# Antibody substitutions against a Chloroflexota glyoxalase

The target was a glyoxalase from Chloroflexota.

Target sequence: MTSTIKYITFDCHNPLLLAEFWSAVLEYETENWPVIDGATSKPRDGGVPHIAFIKVPEAKTAKNRLHLDIQPVDGAMESEVERLVELGATRIDVFNEPSETWTVMNDPEGNEFCVLKPRFAES

Starting antibody Fv: VH: QVQLQESGPGLVKPSQTLSLTCSFSGFSLSTLESGVGWIRQPSGKGLEWLAHIYYDDEKNYNPSLKSRLTISKDTSKNQVSLKITSVTAADTAVYFCAHQTKAIKPFRMWGQGTLVTVSS VL: DIQMTQSTSSLSASVGDRVTITCRASQSIGTRLNWYQQKPGKAVKLLIYWTDNLQSGVPSRFSGSGSGTDYTLTISSLQQEDFATYFCQQHYSNALTFGQGTKLEIK

Modelled complex:
């Protein structure tokens, strides 16, 4: 017997804002969960995992120990970073190593994530 | 750096059509989510949203003015145009264009505005 | 149309004061409320979006709160440069509407 990841869940202050943000980032669909004061961003093709957002009273007080890493489908990392800033993300830092580059960003509630370079196709 | 600039005729006679152009840089209307809206402000009064257009050509208009408004984009020129037909003195205002995204909505960056006076 | 009402058209305060500006919607707007600042001769500036999210580059003395129909913008310690007119704006409906504005006068 085994398991799959169904949801990656963030505790947050404004579930609908974060769900709309991440749906715009990933071209996912937003679903409202009003009974539990939450929302999701889910793949339009019905795939998993979904990203869930649940309202909690406590504020974020430290850097998250789990980050999402996203990769542009097409186009440059820098163009994707600019698009994400327009959606409400904040650029935090750029790591430019000899063999790799990525940009650290915060979402609208300060959750850290990385934007990677586009990956070339592999067989 | 996102920048927007409005241009218009300055003076328009009553019953004519007012044509405005928003020229922008630092973003493109071919980019997913990207959009431009028009807002006006009569002298000494508040802000009134007129219309917006997004990257996918979705358009929305202020319902009270919809019959007189036409918004369009030229993505290759980084321009958005607004036309207002049958103008009257009530259309005298400063006209702003502003950048927004479809999912999140706020007008994050605004132009400086252009004054249009409707007078005989 | 959703009407947005800022009951105070003009407000006077001193540097260092805590100031609140209120905005009421004619129906519940689900936290979809933005605040803008307008100074004479300057471009309009977004301060806060979705009720309480501070726009990048806006000083932390600005904050927002509210739910349902009632929303507030707070300046925790008023500065000389905060002399301006403040507008709320809803985006719950496709027919976007602004409050009529509150002019904040220093002294």
């Amino acid at each position: 017997m085994t398991s799959t990841i169904k949801y990656i869940t963030f505790d947050c202050h404004n579930p609908l804002l974060l769900a709309e943000f991440w749906s715009a980032v990933l071209e996912y669909e937003t679903e409202n969960w009003p009974v539990i004061d939450g929302a999701t961003s889910k793949p339009r093709d019905g795939g998993v995992p979904h990203i869930a957002f649940i309202k909690v009273p406590e504020a974020k007080t430290a850097k998250n120990r789990l980050h999402l890493d996203i990769q542009p489908v097409d186009g440059a990392m820098e163009s994707e970073v600019e698009r994400l800033v327009e959606l409400g993300a904040t650029r935090i830092d750029v790591f430019n190593e000899p063999s790799e580059t990525w940009t650290v960003m915060n979402d609208p509630e300060g959750n850290e994530f990385c934007v990677l370079k586009p990956r070339f196709a592999e067989s | 750096q996102v920048q927007l600039q409005e241009s218009g005729p300055g003076l328009v006679k009553p019953s004519q059509t007012l044509s405005l152009t928003c020229s922008f840089s630092g973003f493109s209307l071919s980019t997913l989510e990207s959009g431009v809206g028009w807002i006006r402000q009569p002298s000494g009064k508040g802000l009134e949203w007129l219309a917006h257009i997004y990257y996918d050509d979705e358009k929305n208009y202020n319902p009270s003015l919809k019959s007189r408004l036409t918004i369009s984009k030229d993505t290759s020129k980084n321009q958005v145009s607004l036309k207002i037909t049958s103008v009257t003195a009530a259309d005298t205002a400063v006209y702003f264009c502003a950048h927004q995204t479809k999912a999140i909505k706020p007008f994050r960056m605004w132009g400086q505005g252009t004054l249009v006076t409707v007078s005989s | 149309d959703i009407q947005m009402t800022q009951s105070t058209s003009s407000l006077s305060a001193s540097v260092g004061d805590r100031v609140t500006i209120t905005c009421r919607a004619s129906q519940s707007i689900g936290t979809r409320l933005n605040w803008y600042q307008q100074k004479p001769g300057k471009a309009v500036k977004l301060l806060i979006y979705w009720t309480d999210n501070l726009q990048s580059g806006v000083p932390s003395r600005f904050s927002g709160s509210g739910s349902g129909t009632d929303y507030t913008l707070t300046i925790s310690s008023l500065q000389q440069e905060d002399f301006a007119t403040y507008f709320c704006q809803q985006h719950y409906s496709n027919a976007l509407t602004f409050g009529q504005g509150t002019k904040l006068e220093i002294k």

All structures and binding effects described here, however plausible, were computed rather than measured.

## The VH CDR1 loop

The first mutant carried VH G26K (numbering runs sequentially along each chain). The starting design had no reliable docked position, so the glycine's contacts were unknown. The G26K variant was predicted to be a stronger binder than the start and became the working design. The lysine made no lasting contact with the target, leaving the gain unexplained.

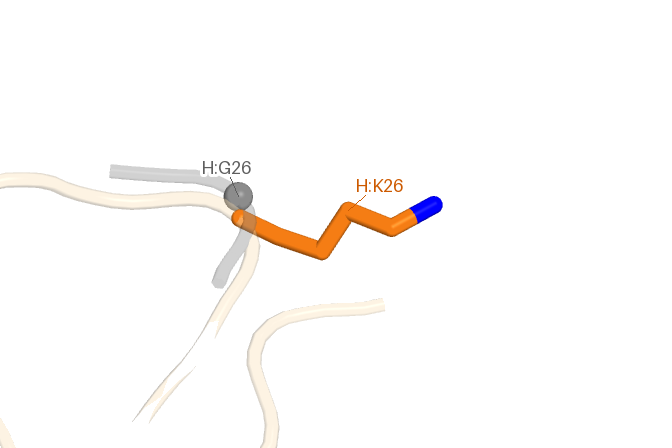
VH G26K, with no target residue near enough to draw; close-ups show the old side chain in gray, the new one in orange and target residues in blue. Each close-up shows one of several predicted models, with close polar atoms joined by dashes; a bond that most other predictions lack is treated as absent in the text.

VH E33M replaced a glutamate that rested against target A24 and L87. The short version for E33M: much worse predicted binding. The mutant could not be placed on the target with confidence and was dropped. Methionine might seem a natural partner for two nonpolar residues, but the glutamate apparently supplied something more.

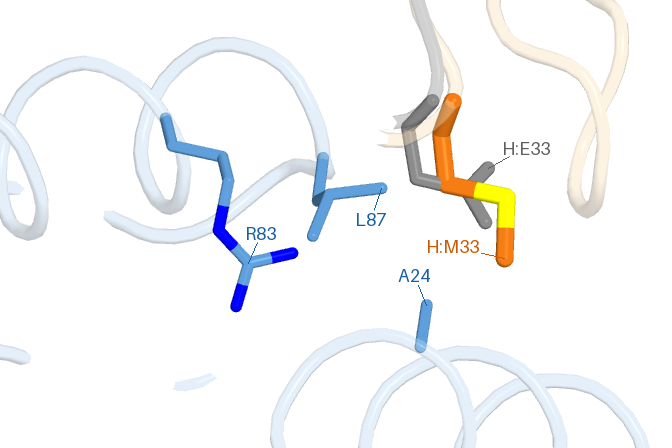
VH E33M, overlaid on the working design's pose, with target A24, R83 and L87.

VH L32K+S34M changed a leucine that lay against target E27 and R83, and a serine with no consistent contact. Against the target, the pair made for a far better binder in the predictions, and both substitutions joined the working design. VH K32 formed a salt bridge with target E27, while VH M34 reached target R83 and E86. Charge pairing and extra packing could both have helped, though this mutant did not separate them.

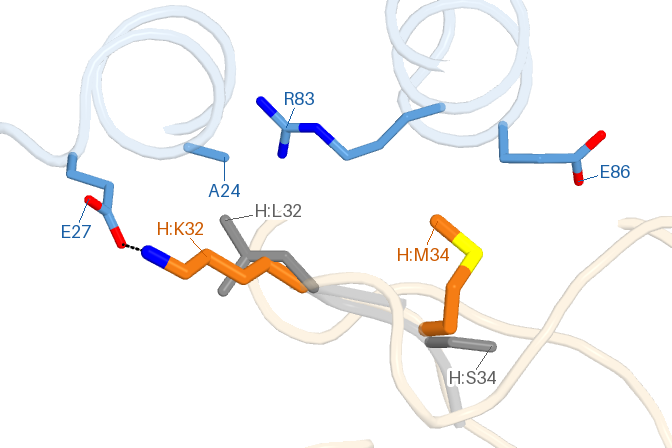
VH L32K+S34M with target A24, E27, R83 and E86.

VH M34V shortened the side chain lying against target R83 and E86. This variant was modelled as a far weaker binder than the working design, so methionine stayed. Valine only grazed target E86, and was probably too short to lie along the side chains of that helix.

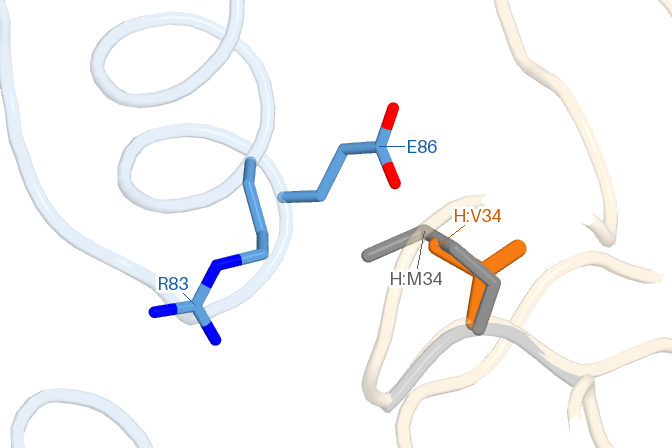
VH M34V with target R83 and E86.

## In and beside VL CDR2

VL Y49M+N53D altered a framework tyrosine and a loop asparagine, both in contact with target L17. In short, binding was expected to be much worse, and neither substitution was kept. VL M49 merely brushed target L17 and P108, while VL D53 still met L17. Elsewhere, VL R32 gained a salt bridge to target E20 and VL D52 met target H13, but VH R108 lost its hydrogen bond to the target L87 backbone. Losing the aromatic ring or placing a charge beside a leucine could each have been costly.

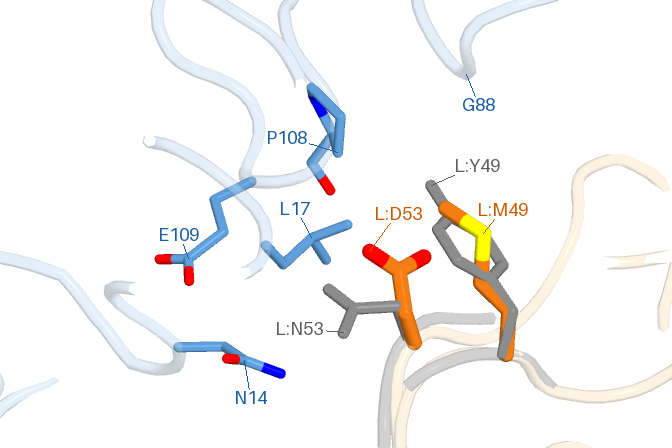
VL Y49M+N53D with target N14, L17, G88, P108 and E109.

VL N53R changed only the asparagine beside target L17. It made for a far worse predicted binder and was set aside. No dependable bound structure emerged, but a long, charged side chain may fit poorly against this nonpolar spot.

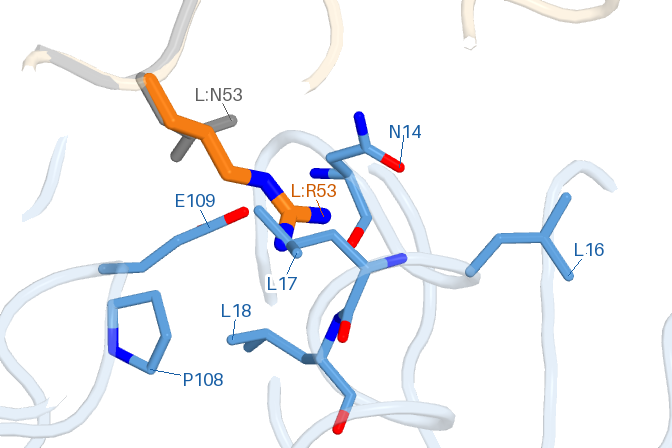
VL N53R, overlaid on the working design's pose, with target N14, L16, L17, L18, P108 and E109.

## Lysines in the VH loops

VH K102N replaced a CDR3 lysine that had no persistent target contact. The K102N variant was computed to bind far more weakly than the working design, which kept its lysine. The mutant had no reliable docked position, and direct contacts did not explain why. An effect on loop shape or overall charge was possible.

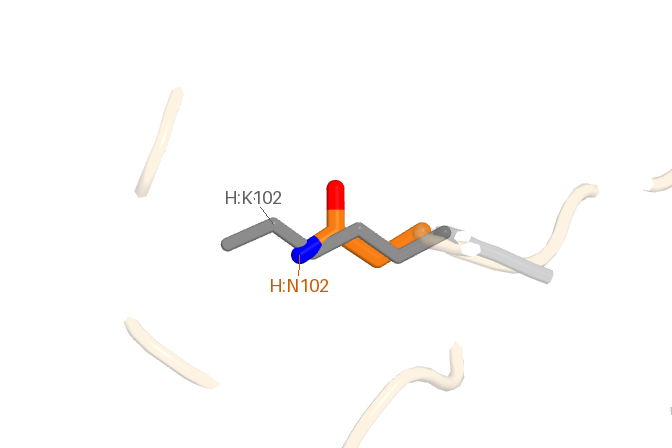
VH K102N, overlaid on the working design's pose, with no target residue near enough to draw.

VH K32I exchanged the lysine that touched target E27 and formed a salt bridge with it. The short version for K32I: worse predicted binding, so lysine remained. Isoleucine still touched target E27 but could not pair with its charge, suggesting that the salt bridge mattered beyond simple contact.

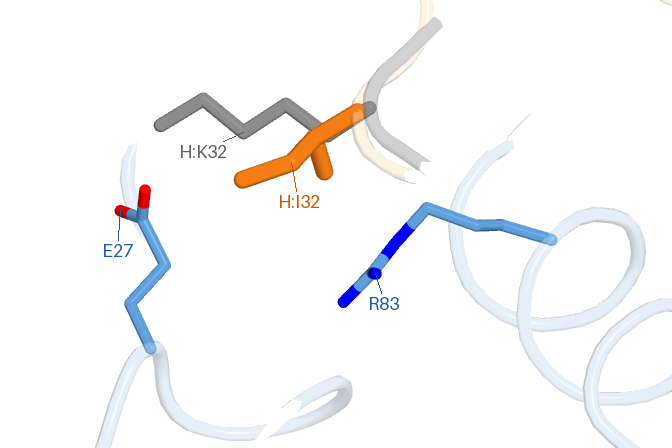
VH K32I with target E27 and R83.

## VL CDR2 and VH CDR3

VL W50Y replaced a tryptophan that covered target L16 and L17 and made a backbone hydrogen bond to target N14. It made for a worse binder in the modelling and was not kept. Tyrosine retained the N14 and L17 contacts and added a hydrogen bond to target E20, but lost L16. VL R32 paired with target E20 and VL D52 met target H13, while VH I104 and VH R108 lost their contacts with target L87. The larger, more hydrophobic tryptophan probably suited the leucine patch better.

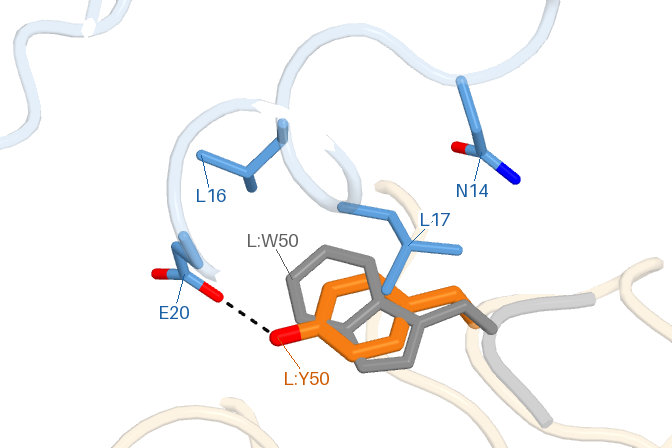
VL W50Y with target N14, L16, L17 and E20.

VH R108Y changed an arginine that leaned on target E86 and hydrogen-bonded to the backbone of target E86 and L87. This variant was predicted to be a far weaker binder than the working design, so arginine stayed. Tyrosine still touched and hydrogen-bonded to E86, and VL R32 gained a salt bridge to target E20. However, VH H99 lost its packing against target E86, as did VL N53 against target L17. A flexible, positive side chain may better suit this acidic helix end.

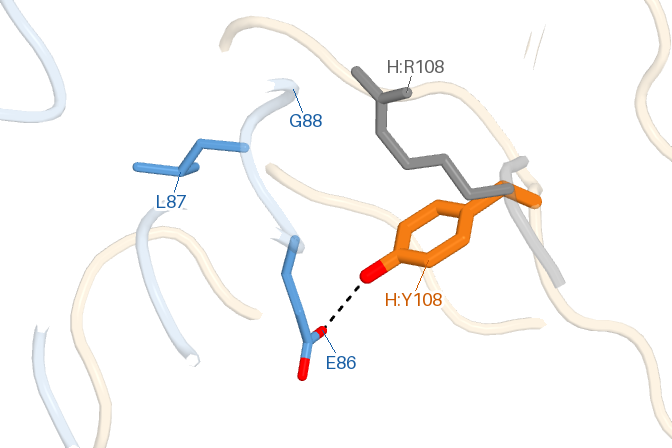
VH R108Y with target E86, L87 and G88.

## Around target L16 and L17

VL R32M replaced a CDR1 arginine that only skimmed target L16. In brief, better binding was predicted, and the substitution entered the working design. Methionine settled against L16, and VL T31 gained contact with target N14. The nonpolar match apparently outweighed the loss of VH M34's packing against target R83, VH H99's against target E86, and VH R108's hydrogen bond to the target L87 backbone.

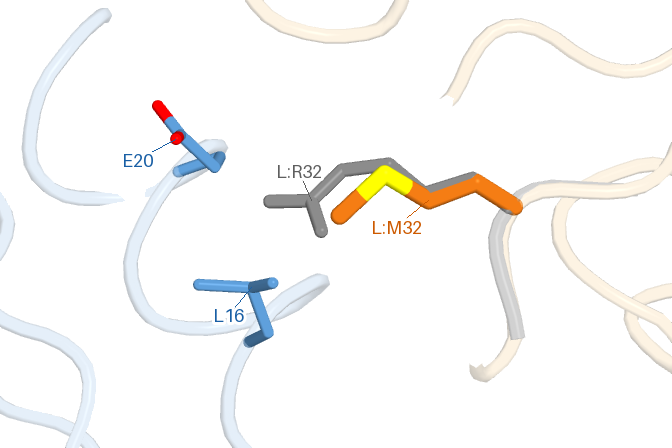
VL R32M with target L16 and E20.

VL Y49V removed the framework ring lying against target L17. It made for a worse predicted binder, and tyrosine was retained. Valine held no stable contact, although VL N53 now pressed against L17. The smaller side chain probably could not span the gap.

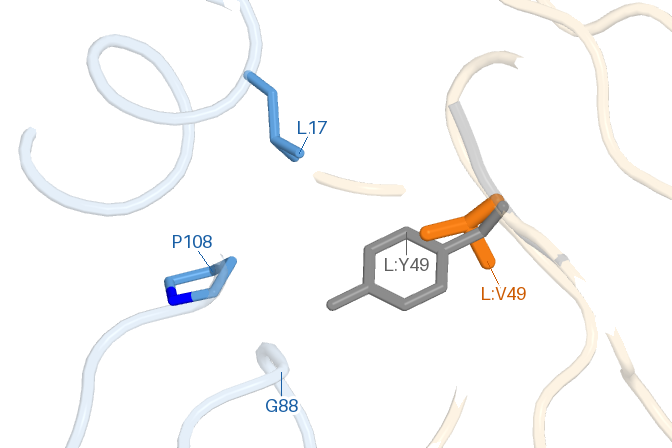
VL Y49V with target L17, G88 and P108.

VL N53L changed an asparagine that by now only brushed target N14, L17, P108 and E109. The N53L variant was about the same as the working design in computed binding and was not adopted. Leucine packed against target L17 while VL Y49 lost that contact, so one nonpolar contact may simply have replaced another.

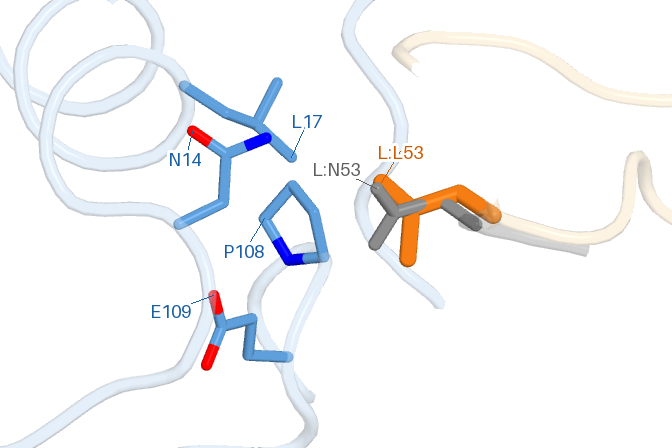
VL N53L with target N14, L17, P108 and E109.

VL W50Y was then tried with VL M32 in place, where the tryptophan still covered target L16 and L17. The short version: worse expected binding, so tryptophan stayed. This time tyrosine touched both leucines and target N14, with a backbone hydrogen bond to the latter, and VL N53 gained contact with L17. These contacts did not explain the drop, though both comparisons suggested a preference for the larger ring.

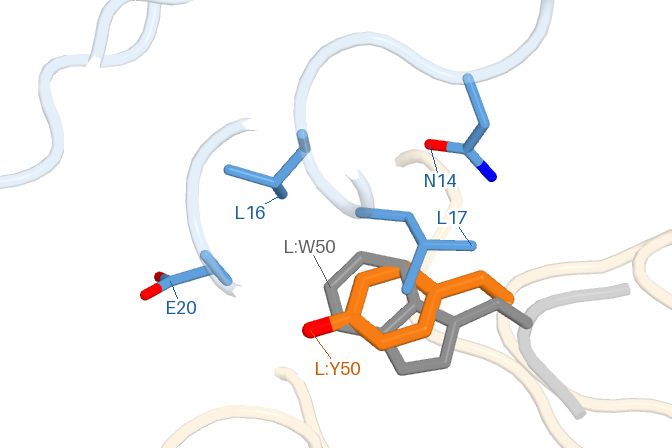
VL W50Y in the VL M32 background, with target N14, L16, L17 and E20.

## VH CDR1 beside target E27

VH K32P+E33G replaced the lysine paired with target E27 and the glutamate resting on target A24 and L87. Together they made for a worse modelled binder and were not carried forward. Proline touched target E27 and R83 and made a backbone hydrogen bond to R83, but the salt bridge was gone, and glycine hardly reached L87.

Contacts also shifted nearby. VH M34 met target L87, VH Y55 hydrogen-bonded to target E27, and VH A103 met target F21. Meanwhile, VH T101 lost target E86, and VH I104 lost target L17 and E20. The missing charge pair and lost packing may both have contributed, but neither substitution could be singled out.

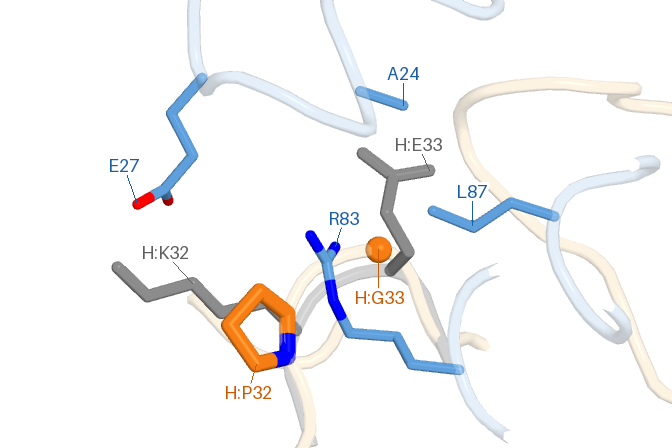
VH K32P+E33G with target A24, E27, R83 and L87.

## The whole interface

The best design combined VH G26K+L32K+S34M with VL R32M. It was predicted to bind far better than the start, with a confidently modelled interface.

Its sequence: VH: QVQLQESGPGLVKPSQTLSLTCSFSKFSLSTKEMGVGWIRQPSGKGLEWLAHIYYDDEKNYNPSLKSRLTISKDTSKNQVSLKITSVTAADTAVYFCAHQTKAIKPFRMWGQGTLVTVSS VL: DIQMTQSTSSLSASVGDRVTITCRASQSIGTMLNWYQQKPGKAVKLLIYWTDNLQSGVPSRFSGSGSGTDYTLTISSLQQEDFATYFCQQHYSNALTFGQGTKLEIK

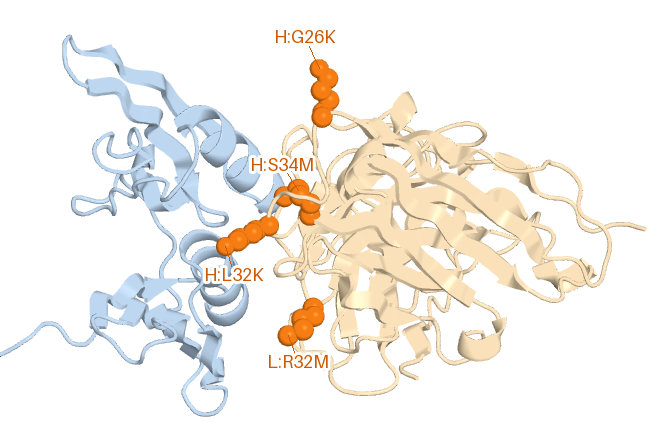
The final complex, with the target in pale blue, the binder in pale orange and side chains that differ from the start as orange spheres.

The predictions favored nonpolar cover for target L16 and L17: methionine at VL 32, tyrosine at VL 49 and tryptophan at VL 50. VH I104 extended that cover across target L17, E20, F21 and L87. Beside it, the polar VL T31 and VL D52 hydrogen-bonded to target N14 and H13, respectively.

On the target's acidic side, they favored a positive lysine at VH 32 for target E27, and a long methionine at VH 34 and arginine at VH 108 for target E86, which VH H99 and VH T101 also contacted. They also preferred glutamate at VH 33 and lysines at VH 26 and VH 102, for reasons the contacts left unclear.

The predictions argued against short side chains at VH 34 and VL 49, tyrosine at VL 50 or VH 108, and an uncharged residue at VH 32. At VL 53, they tolerated leucine but disfavored arginine, and possibly charge in general.